Scientist: A methionine sits at the heart of this site, on a strand that offers a binder both backbone hydrogen bonds and a greasy side chain. The target is an Lrp/AsnC family transcriptional regulator from Rhodobacterales, and the binder is a 91-residue minibinder.

The target sequence is: MLDDLDRRILRHLQSDPDQPVARVAKAAGVPVATCYKRLDRMQAMGALRGTRAVIDWRALGYAVQVSLRISLDKTDPRAFDEFIVAARAVPEVTEIQTFLGRVDVRLEVIARTMPHYQEIYRDRILSLPHIADIEALMHVAAIKDSESLPL

The starting binder is: SEEEERERVYSRLEGVKITLLDAERARTDPEAFRRYVRLILRARNGKDLSDEELERVIEARREEWAAIFQYVYLLLLDEYEWRKRKRRARR

Structure prediction before any mutation:
Amino acid sequence: MLDDLDRRILRHLQSDPDQPVARVAKAAGVPVATCYKRLDRMQAMGALRGTRAVIDWRALGYAVQVSLRISLDKTDPRAFDEFIVAARAVPEVTEIQTFLGRVDVRLEVIARTMPHYQEIYRDRILSLPHIADIEALMHVAAIKDSESLPL
Amino acid sequence: SEEEERERVYSRLEGVKITLLDAERARTDPEAFRRYVRLILRARNGKDLSDEELERVIEARREEWAAIFQYVYLLLLDEYEWRKRKRRARR
């Protein structure tokens, strides 16, 4: 159960996770020892799961982005779980979102080049289990970068 | 028919629907190529290009656009063959 103090601590931590705990404590209005104790408790209970770097994948040389809207064949009751487990294993899939409706899952896929995307699509995406239908929404990022005209 | 099934396989490039047939025409017919480039840029930019602007884009980036349509065509062929295998497996 997270209380109001826990929420204040998390609010300040989320805005700058690299700041010293002493600064978080000051911003939350509590002694540093209290702040450490609350953070330890939140980590132990699983409420605070960690931090991670957020990296712009375009800076790593990825020029292709495709959004896939997928409907699953749910006659097998395990279809959703098996699809998600398999999709999580694809490194180039950067987002997985689920929906209520005709589309069941959206995947975001990045690739360095169109040939790289073709390999991912053929070998990793089309091999995912239980796909009933796919719609690909492609962004033409390489042309955006090189044109920049106010046409 | 097989032609109708090919038309059901498509991708959206900047929101523009590109079927297998569209991609094939963009690869082989210069006028179709121009038309699809214009449509995609219009969709992205929110404004139509003049003929002069379109020519400048094509002259500067012809190989990039040609590669896009080539790989979209290959992707849609892969998807078409995948759908055919699925239909046969269900029978």

How do they meet?

Colleague: Every structure and binding effect here is computed, with nothing measured. The binder's first strand pairs with the target strand carrying that methionine, Met138. Its fourth helix lies against the target helix bearing Gln118, Tyr121 and Arg122.

Scientist: What does Tyr10Lys do, in the binder's first strand?

Colleague: It ranks far lower than the start. The tyrosine rests against target Glu135 and hydrogen-bonds to it, whereas the lysine variant cannot be placed reliably on the target. Lysine might seem a natural partner for glutamate, but its charge apparently cannot replace the ring's packing.

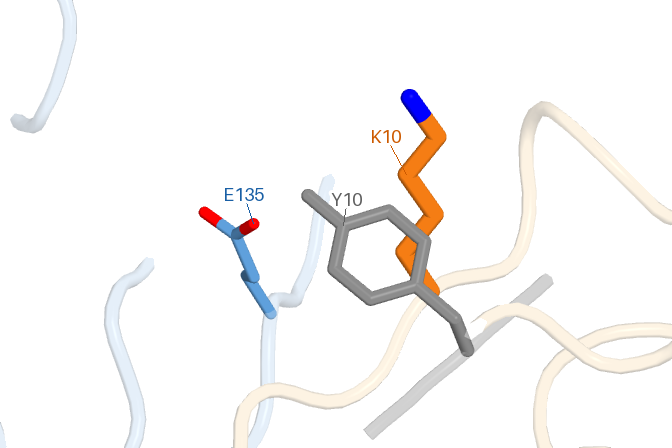
Tyr10Lys beside target Glu135, with the old side chain in gray, the new one in orange and the target's residues in blue. Throughout, dashed lines are the polar contacts of just the one model drawn; the discussion ignores those that don't recur across predictions.

Scientist: What about Ile40Val, in the binder's third helix?

Colleague: Predicted binding is improved, and this becomes the running best. Isoleucine only grazes target Val140, and the smaller valine has no persistent target contact. Elsewhere, binder Ser11 now meets target Ala136, while binder Glu14 trades its packing against target Val140 for packing and a hydrogen bond with His139. The benefit may be indirect, through how the strand settles.

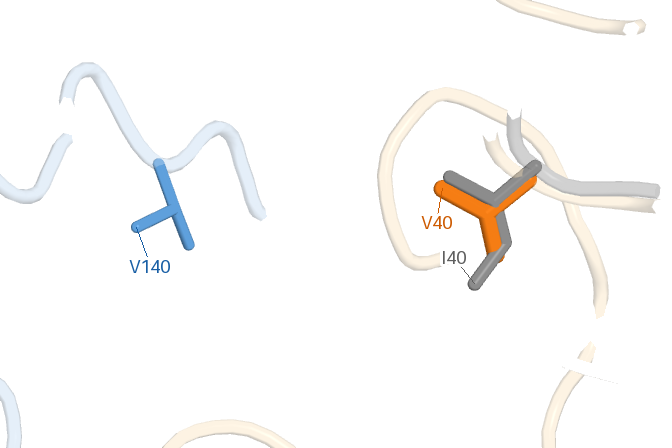
Ile40Val, shown with target Val140.

Scientist: And Leu13Val, back in the binder's strand?

Colleague: The modelled interface deteriorates sharply relative to the running best. Leucine lies against target Met138, and with valine no dependable binding arrangement emerges. Valine generally suits strands, so the likelier problem is its shorter reach toward the methionine.

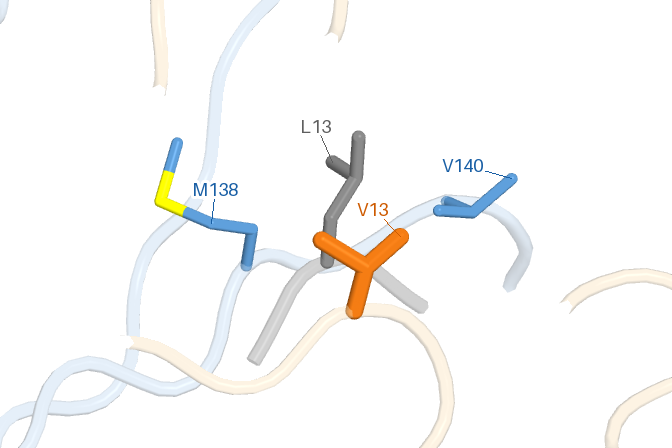
Leu13Val near target Met138 and Val140.

Scientist: How does Asn45Ala fare, in the binder's third helix?

Colleague: It is expected to hurt. Neither side chain touches the target consistently, and the variant even gains packing between binder Leu13 and target Val140. The contacts don't explain the decline.

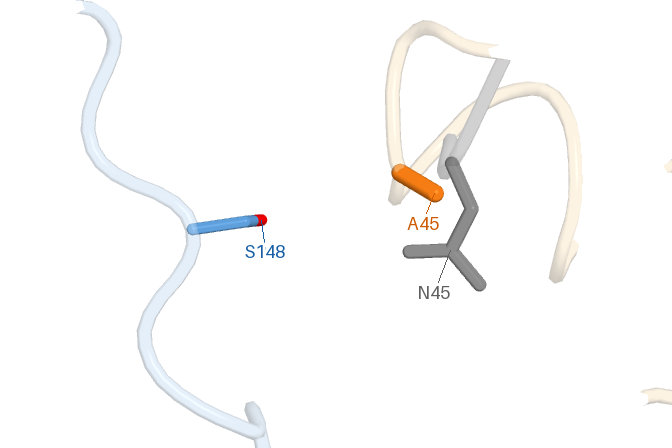
Asn45Ala, shown with target Ser148.

Scientist: What happens with Asp78Phe, in the binder's fourth helix?

Colleague: Predicted binding is greatly reduced. Aspartate hydrogen-bonds to target Gln118 and sits against Arg122, while the phenylalanine variant has no trustworthy placement. A bulky ring lacking both the charge and the hydrogen-bonding oxygens probably fits this polar patch poorly.

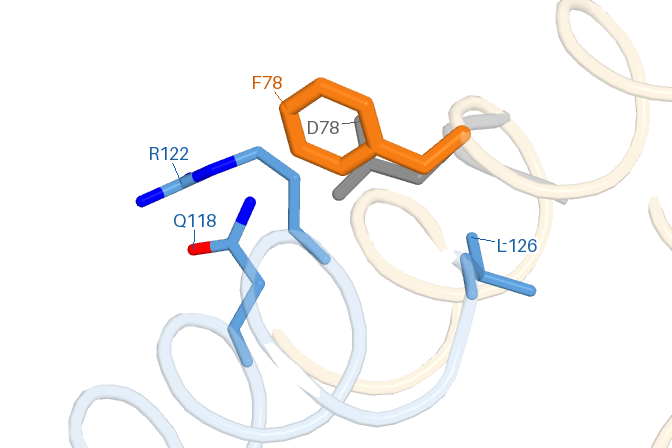
Asp78Phe laid onto the earlier design's pose, with target Gln118, Arg122 and Leu126.

Scientist: Farther along that binder helix, what about Lys86Phe?

Colleague: The modelled interaction gets much weaker. Lysine donates a hydrogen bond to the backbone of target Ile131, in a loop. A phenylalanine side chain cannot do that, which may be why the binder's position on the target becomes uncertain.

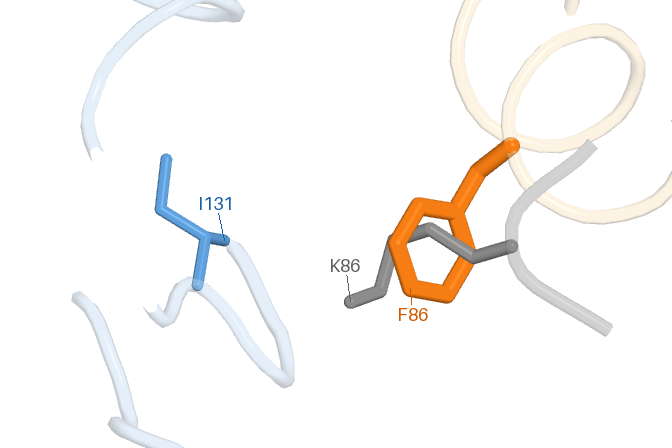
Lys86Phe beside target Ile131.

Scientist: What does Tyr10Phe do in the binder's strand?

Colleague: Predicted binding is essentially unchanged, so the running best keeps tyrosine. Phenylalanine gives up the hydrogen bond to target Glu135 but still leans against that residue. Taken with the lysine variant, this suggests that the ring matters more than its hydroxyl.

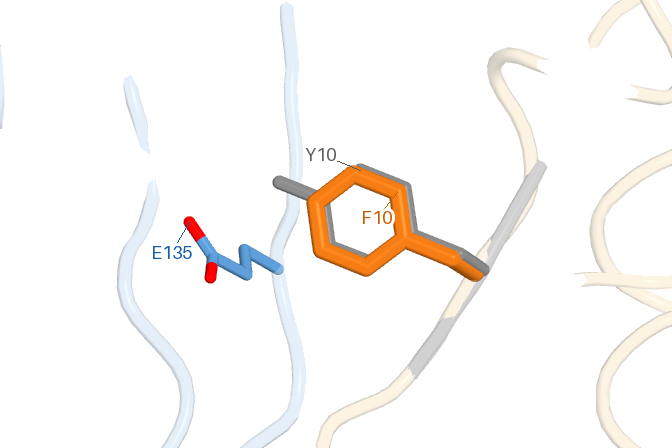
Tyr10Phe beside target Glu135.

Scientist: How about Asp78Glu in the binder?

Colleague: It ranks far below the running best. Glutamate retains the hydrogen bond to target Gln118 and the contact with Arg122, adding packing against the former and a salt bridge to the latter. Binder Leu74, however, loses touch with target Gln118. The longer side chain may disturb how the helices meet, but these contacts hardly account for so large a drop.

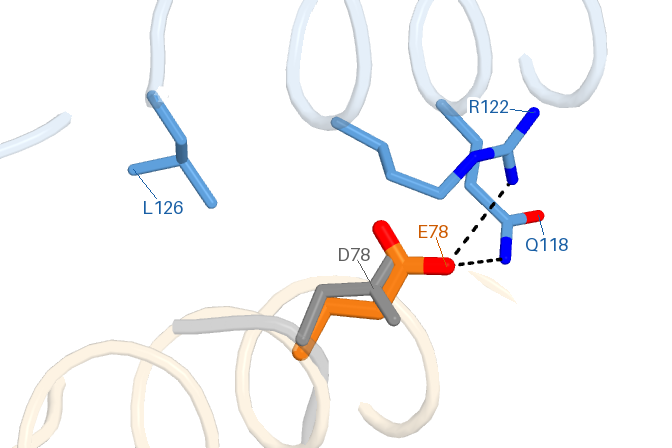
Asp78Glu with target Gln118, Arg122 and Leu126.

Scientist: And Asp78Leu at the same position?

Colleague: That is expected to hurt badly. Leucine branches much as aspartate does, but its side chain cannot hydrogen-bond to target Gln118, and no convincing complex is predicted. Since phenylalanine and glutamate also fall far behind, the position seems to need both a short reach and polarity.

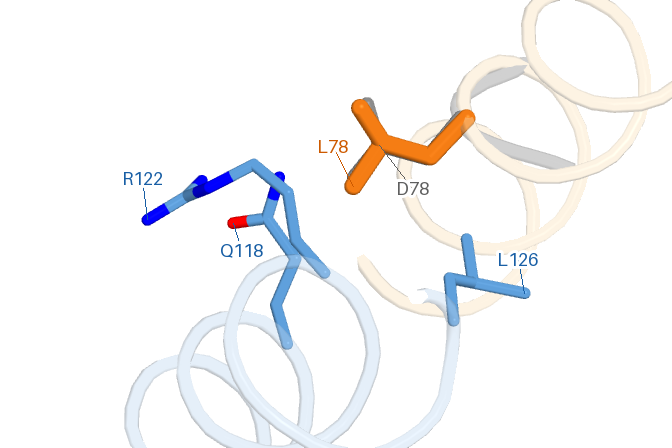
Asp78Leu laid onto the earlier design's pose, with target Gln118, Arg122 and Leu126.

Scientist: What comes of Arg12Met, in the binder's strand?

Colleague: The modelled interface deteriorates severely. Arginine forms a salt bridge with target Glu135 and lies against Leu137, while its backbone hydrogen-bonds to those of target Ala136 and Met138. With methionine, the binder finds no reliable position. Perhaps this flexible side chain surrenders the charge attraction and offers nothing in return.

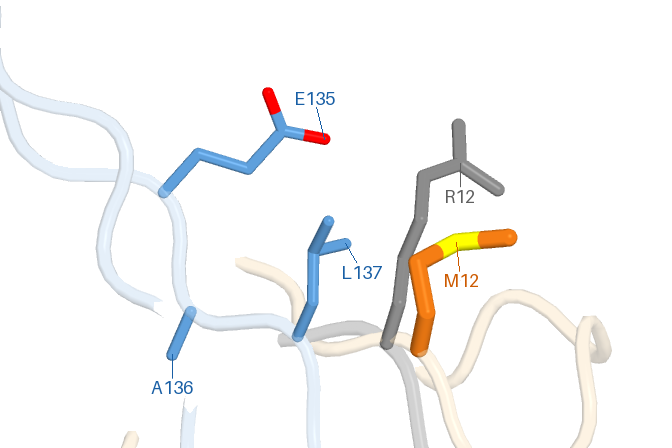
Arg12Met opposite target Glu135, Ala136 and Leu137.

Scientist: What about Arg12Val?

Colleague: The modelled interaction gets stronger, and the mutation joins Ile40Val in the running best. Valine also gives up the salt bridge, but preserves the backbone pairing and the packing against target Leu137. Binder Val40 now touches target Ile143, and binder Lys86 gains a hydrogen bond to the backbone of target Ala132, though binder Ser11 leaves target Ala136. Valine branches at its beta carbon and favors an extended backbone, so it plausibly steadies the paired strand in a way methionine doesn't.

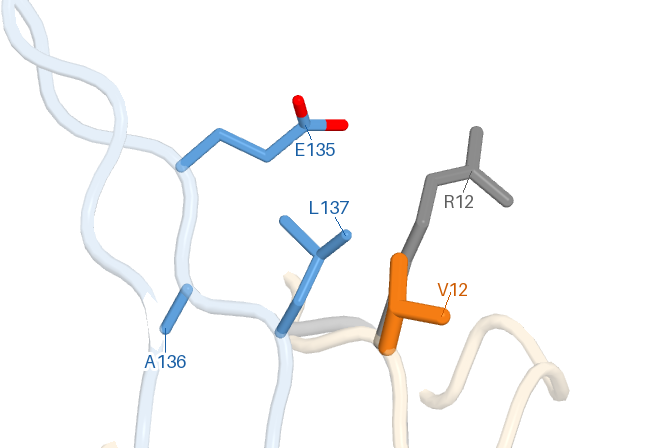
Arg12Val opposite target Glu135, Ala136 and Leu137.

Scientist: From that binder, what does Val12Glu do?

Colleague: Predicted binding is sharply reduced. The backbone pairing and the contact with target Leu137 survive, but the new carboxylate sits close to target Glu135, making repulsion the likely cause. Binder Lys86 also loses its bond to target Ala132, while binder Ser11 regains contact with target Ala136.

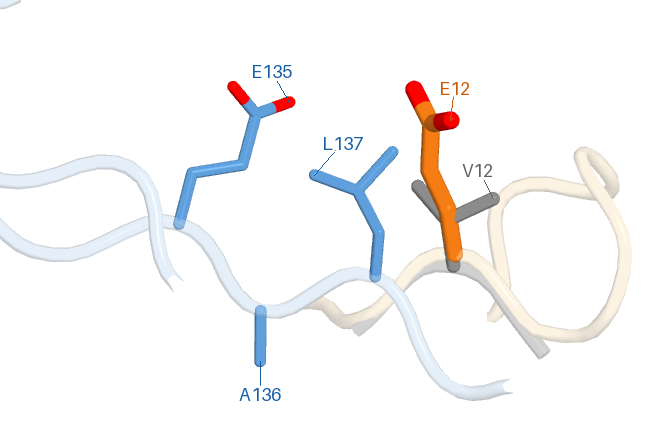
Val12Glu with target Glu135, Ala136 and Leu137.

Scientist: How does Glu14Asp fare, in the loop after the binder's strand?

Colleague: It ranks lower. Aspartate keeps the backbone pairing with target Met138 and the hydrogen bond to His139, but loses glutamate's packing against His139 and its bond to the backbone of target Val140. The links from binder Val40 to target Ile143 and from binder Lys86 to target Ala132 also disappear. With the charge the same, reach appears to be what counts.

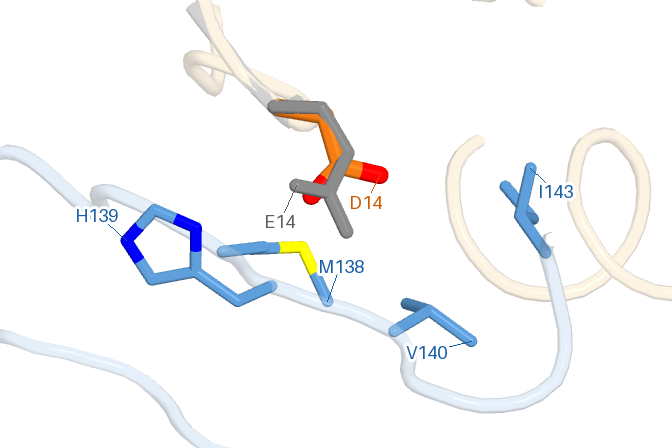
Glu14Asp with target Met138, His139, Val140 and Ile143.

Scientist: And Leu41His, in the binder's third helix?

Colleague: It is expected to hurt a great deal. Leucine rests against target Glu147, whereas histidine makes no lasting target contact. Binder Ser11 also parts from target Met138, and binder Lys86 from target Ala132. The more polar, flat ring probably cannot reproduce leucine's fit.

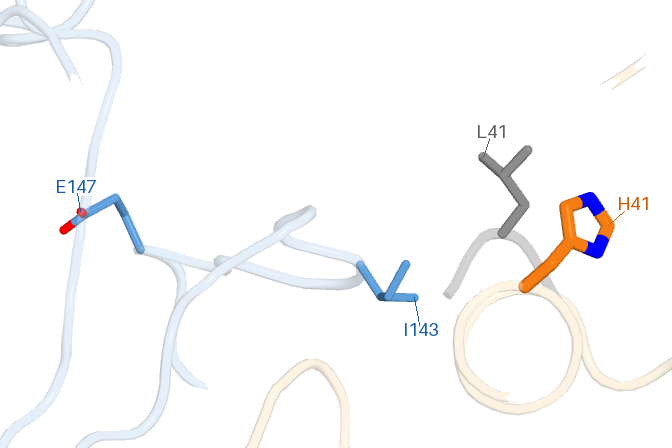
Leu41His near target Ile143 and Glu147.

Scientist: What is the effect of Val12Ala in the binder's strand?

Colleague: The modelled interaction gets far weaker. Where valine pairs with the target strand and covers its Leu137, alanine leaves the complex poorly defined. It has little packing surface and a weaker taste for strands, which fits the idea that valine supplies both.

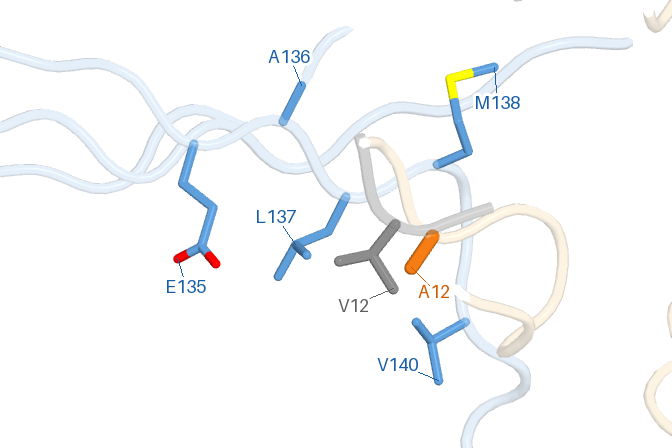
Val12Ala with target Glu135, Ala136, Leu137, Met138 and Val140.

Scientist: What about Leu75Ile, in the binder's fourth helix?

Colleague: The modelled interface improves, and the mutation is carried into the running best. Leucine nestles against target Tyr117, Gln118, Tyr121 and Met138, and isoleucine keeps all of these except Met138. Its shape may suit this largely hydrophobic surface better, but the contacts alone don't explain the gain.

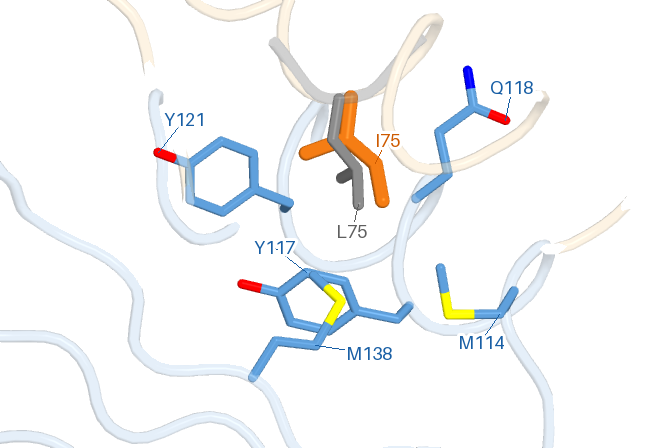
Leu75Ile among target Met114, Tyr117, Gln118, Tyr121 and Met138.

Scientist: And Arg61Glu, earlier in that binder helix?

Colleague: It ranks about level with the running best, which keeps arginine. Arginine touches target Ser146, while glutamate has no stable partner on the target. Binder Glu14 and Val40 lose contact with target Ile143, as does binder Arg44 with target Lys144. Those contacts seem to contribute little overall.

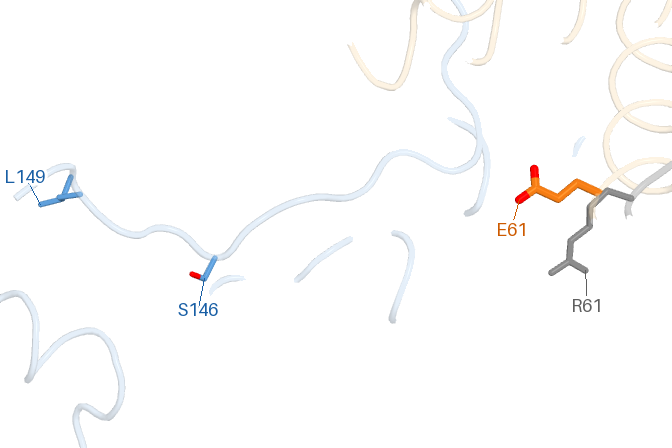
Arg61Glu near target Ser146 and Leu149.

Scientist: Which design comes out best overall?

Colleague: Arg12Val+Ile40Val+Leu75Ile ranks far higher than the start, and its interface is predicted with confidence.

Its sequence is: SEEEERERVYSVLEGVKITLLDAERARTDPEAFRRYVRLVLRARNGKDLSDEELERVIEARREEWAAIFQYVYLILLDEYEWRKRKRRARR

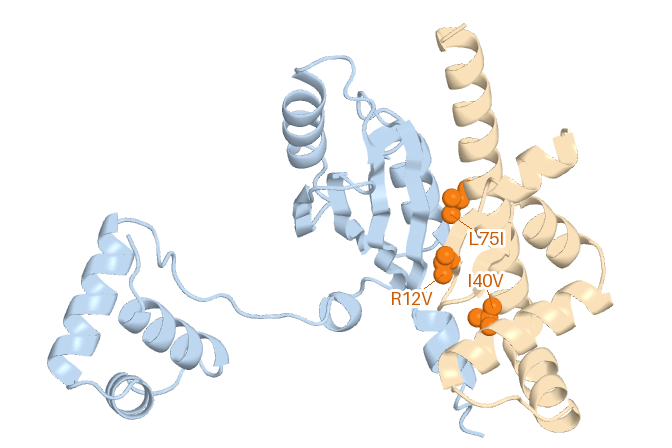
The whole final complex, with the target in pale blue, the binder in pale orange and the side chains of Arg12Val+Ile40Val+Leu75Ile as orange spheres.

Scientist: So what does this target want from a binder?

Colleague: The predictions favor a strand that pairs with the backbone of target Ala136 and Met138. On the binder, they favor an aromatic ring at position 10 against target Glu135, valine at 12 against target Leu137, and leucine at 13 reaching target Met138. Glutamate at 14 has the length to engage target His139 and Val140.

Along the binder's fourth helix, they favor isoleucine at 75 against target Tyr117 and Tyr121, aspartate at 78 beside target Gln118 and Arg122, and lysine at 86 for the backbone of target Ile131. Binder Tyr71, Glu79, Trp82 and Arg83 also line the interface, though no variant tests them. In the third helix, the preferences are valine at 40, leucine at 41 and, for unclear reasons, asparagine at 45.

The predictions argue against acid, alanine or methionine at binder position 12, lysine at 10, histidine at 41, shorter side chains at 13 or 14, and hydrophobic replacements at 78 or 86. Even glutamate at 78 is disfavored despite its salt bridge, which suggests that size and shape deserve as much attention here as complementary charge.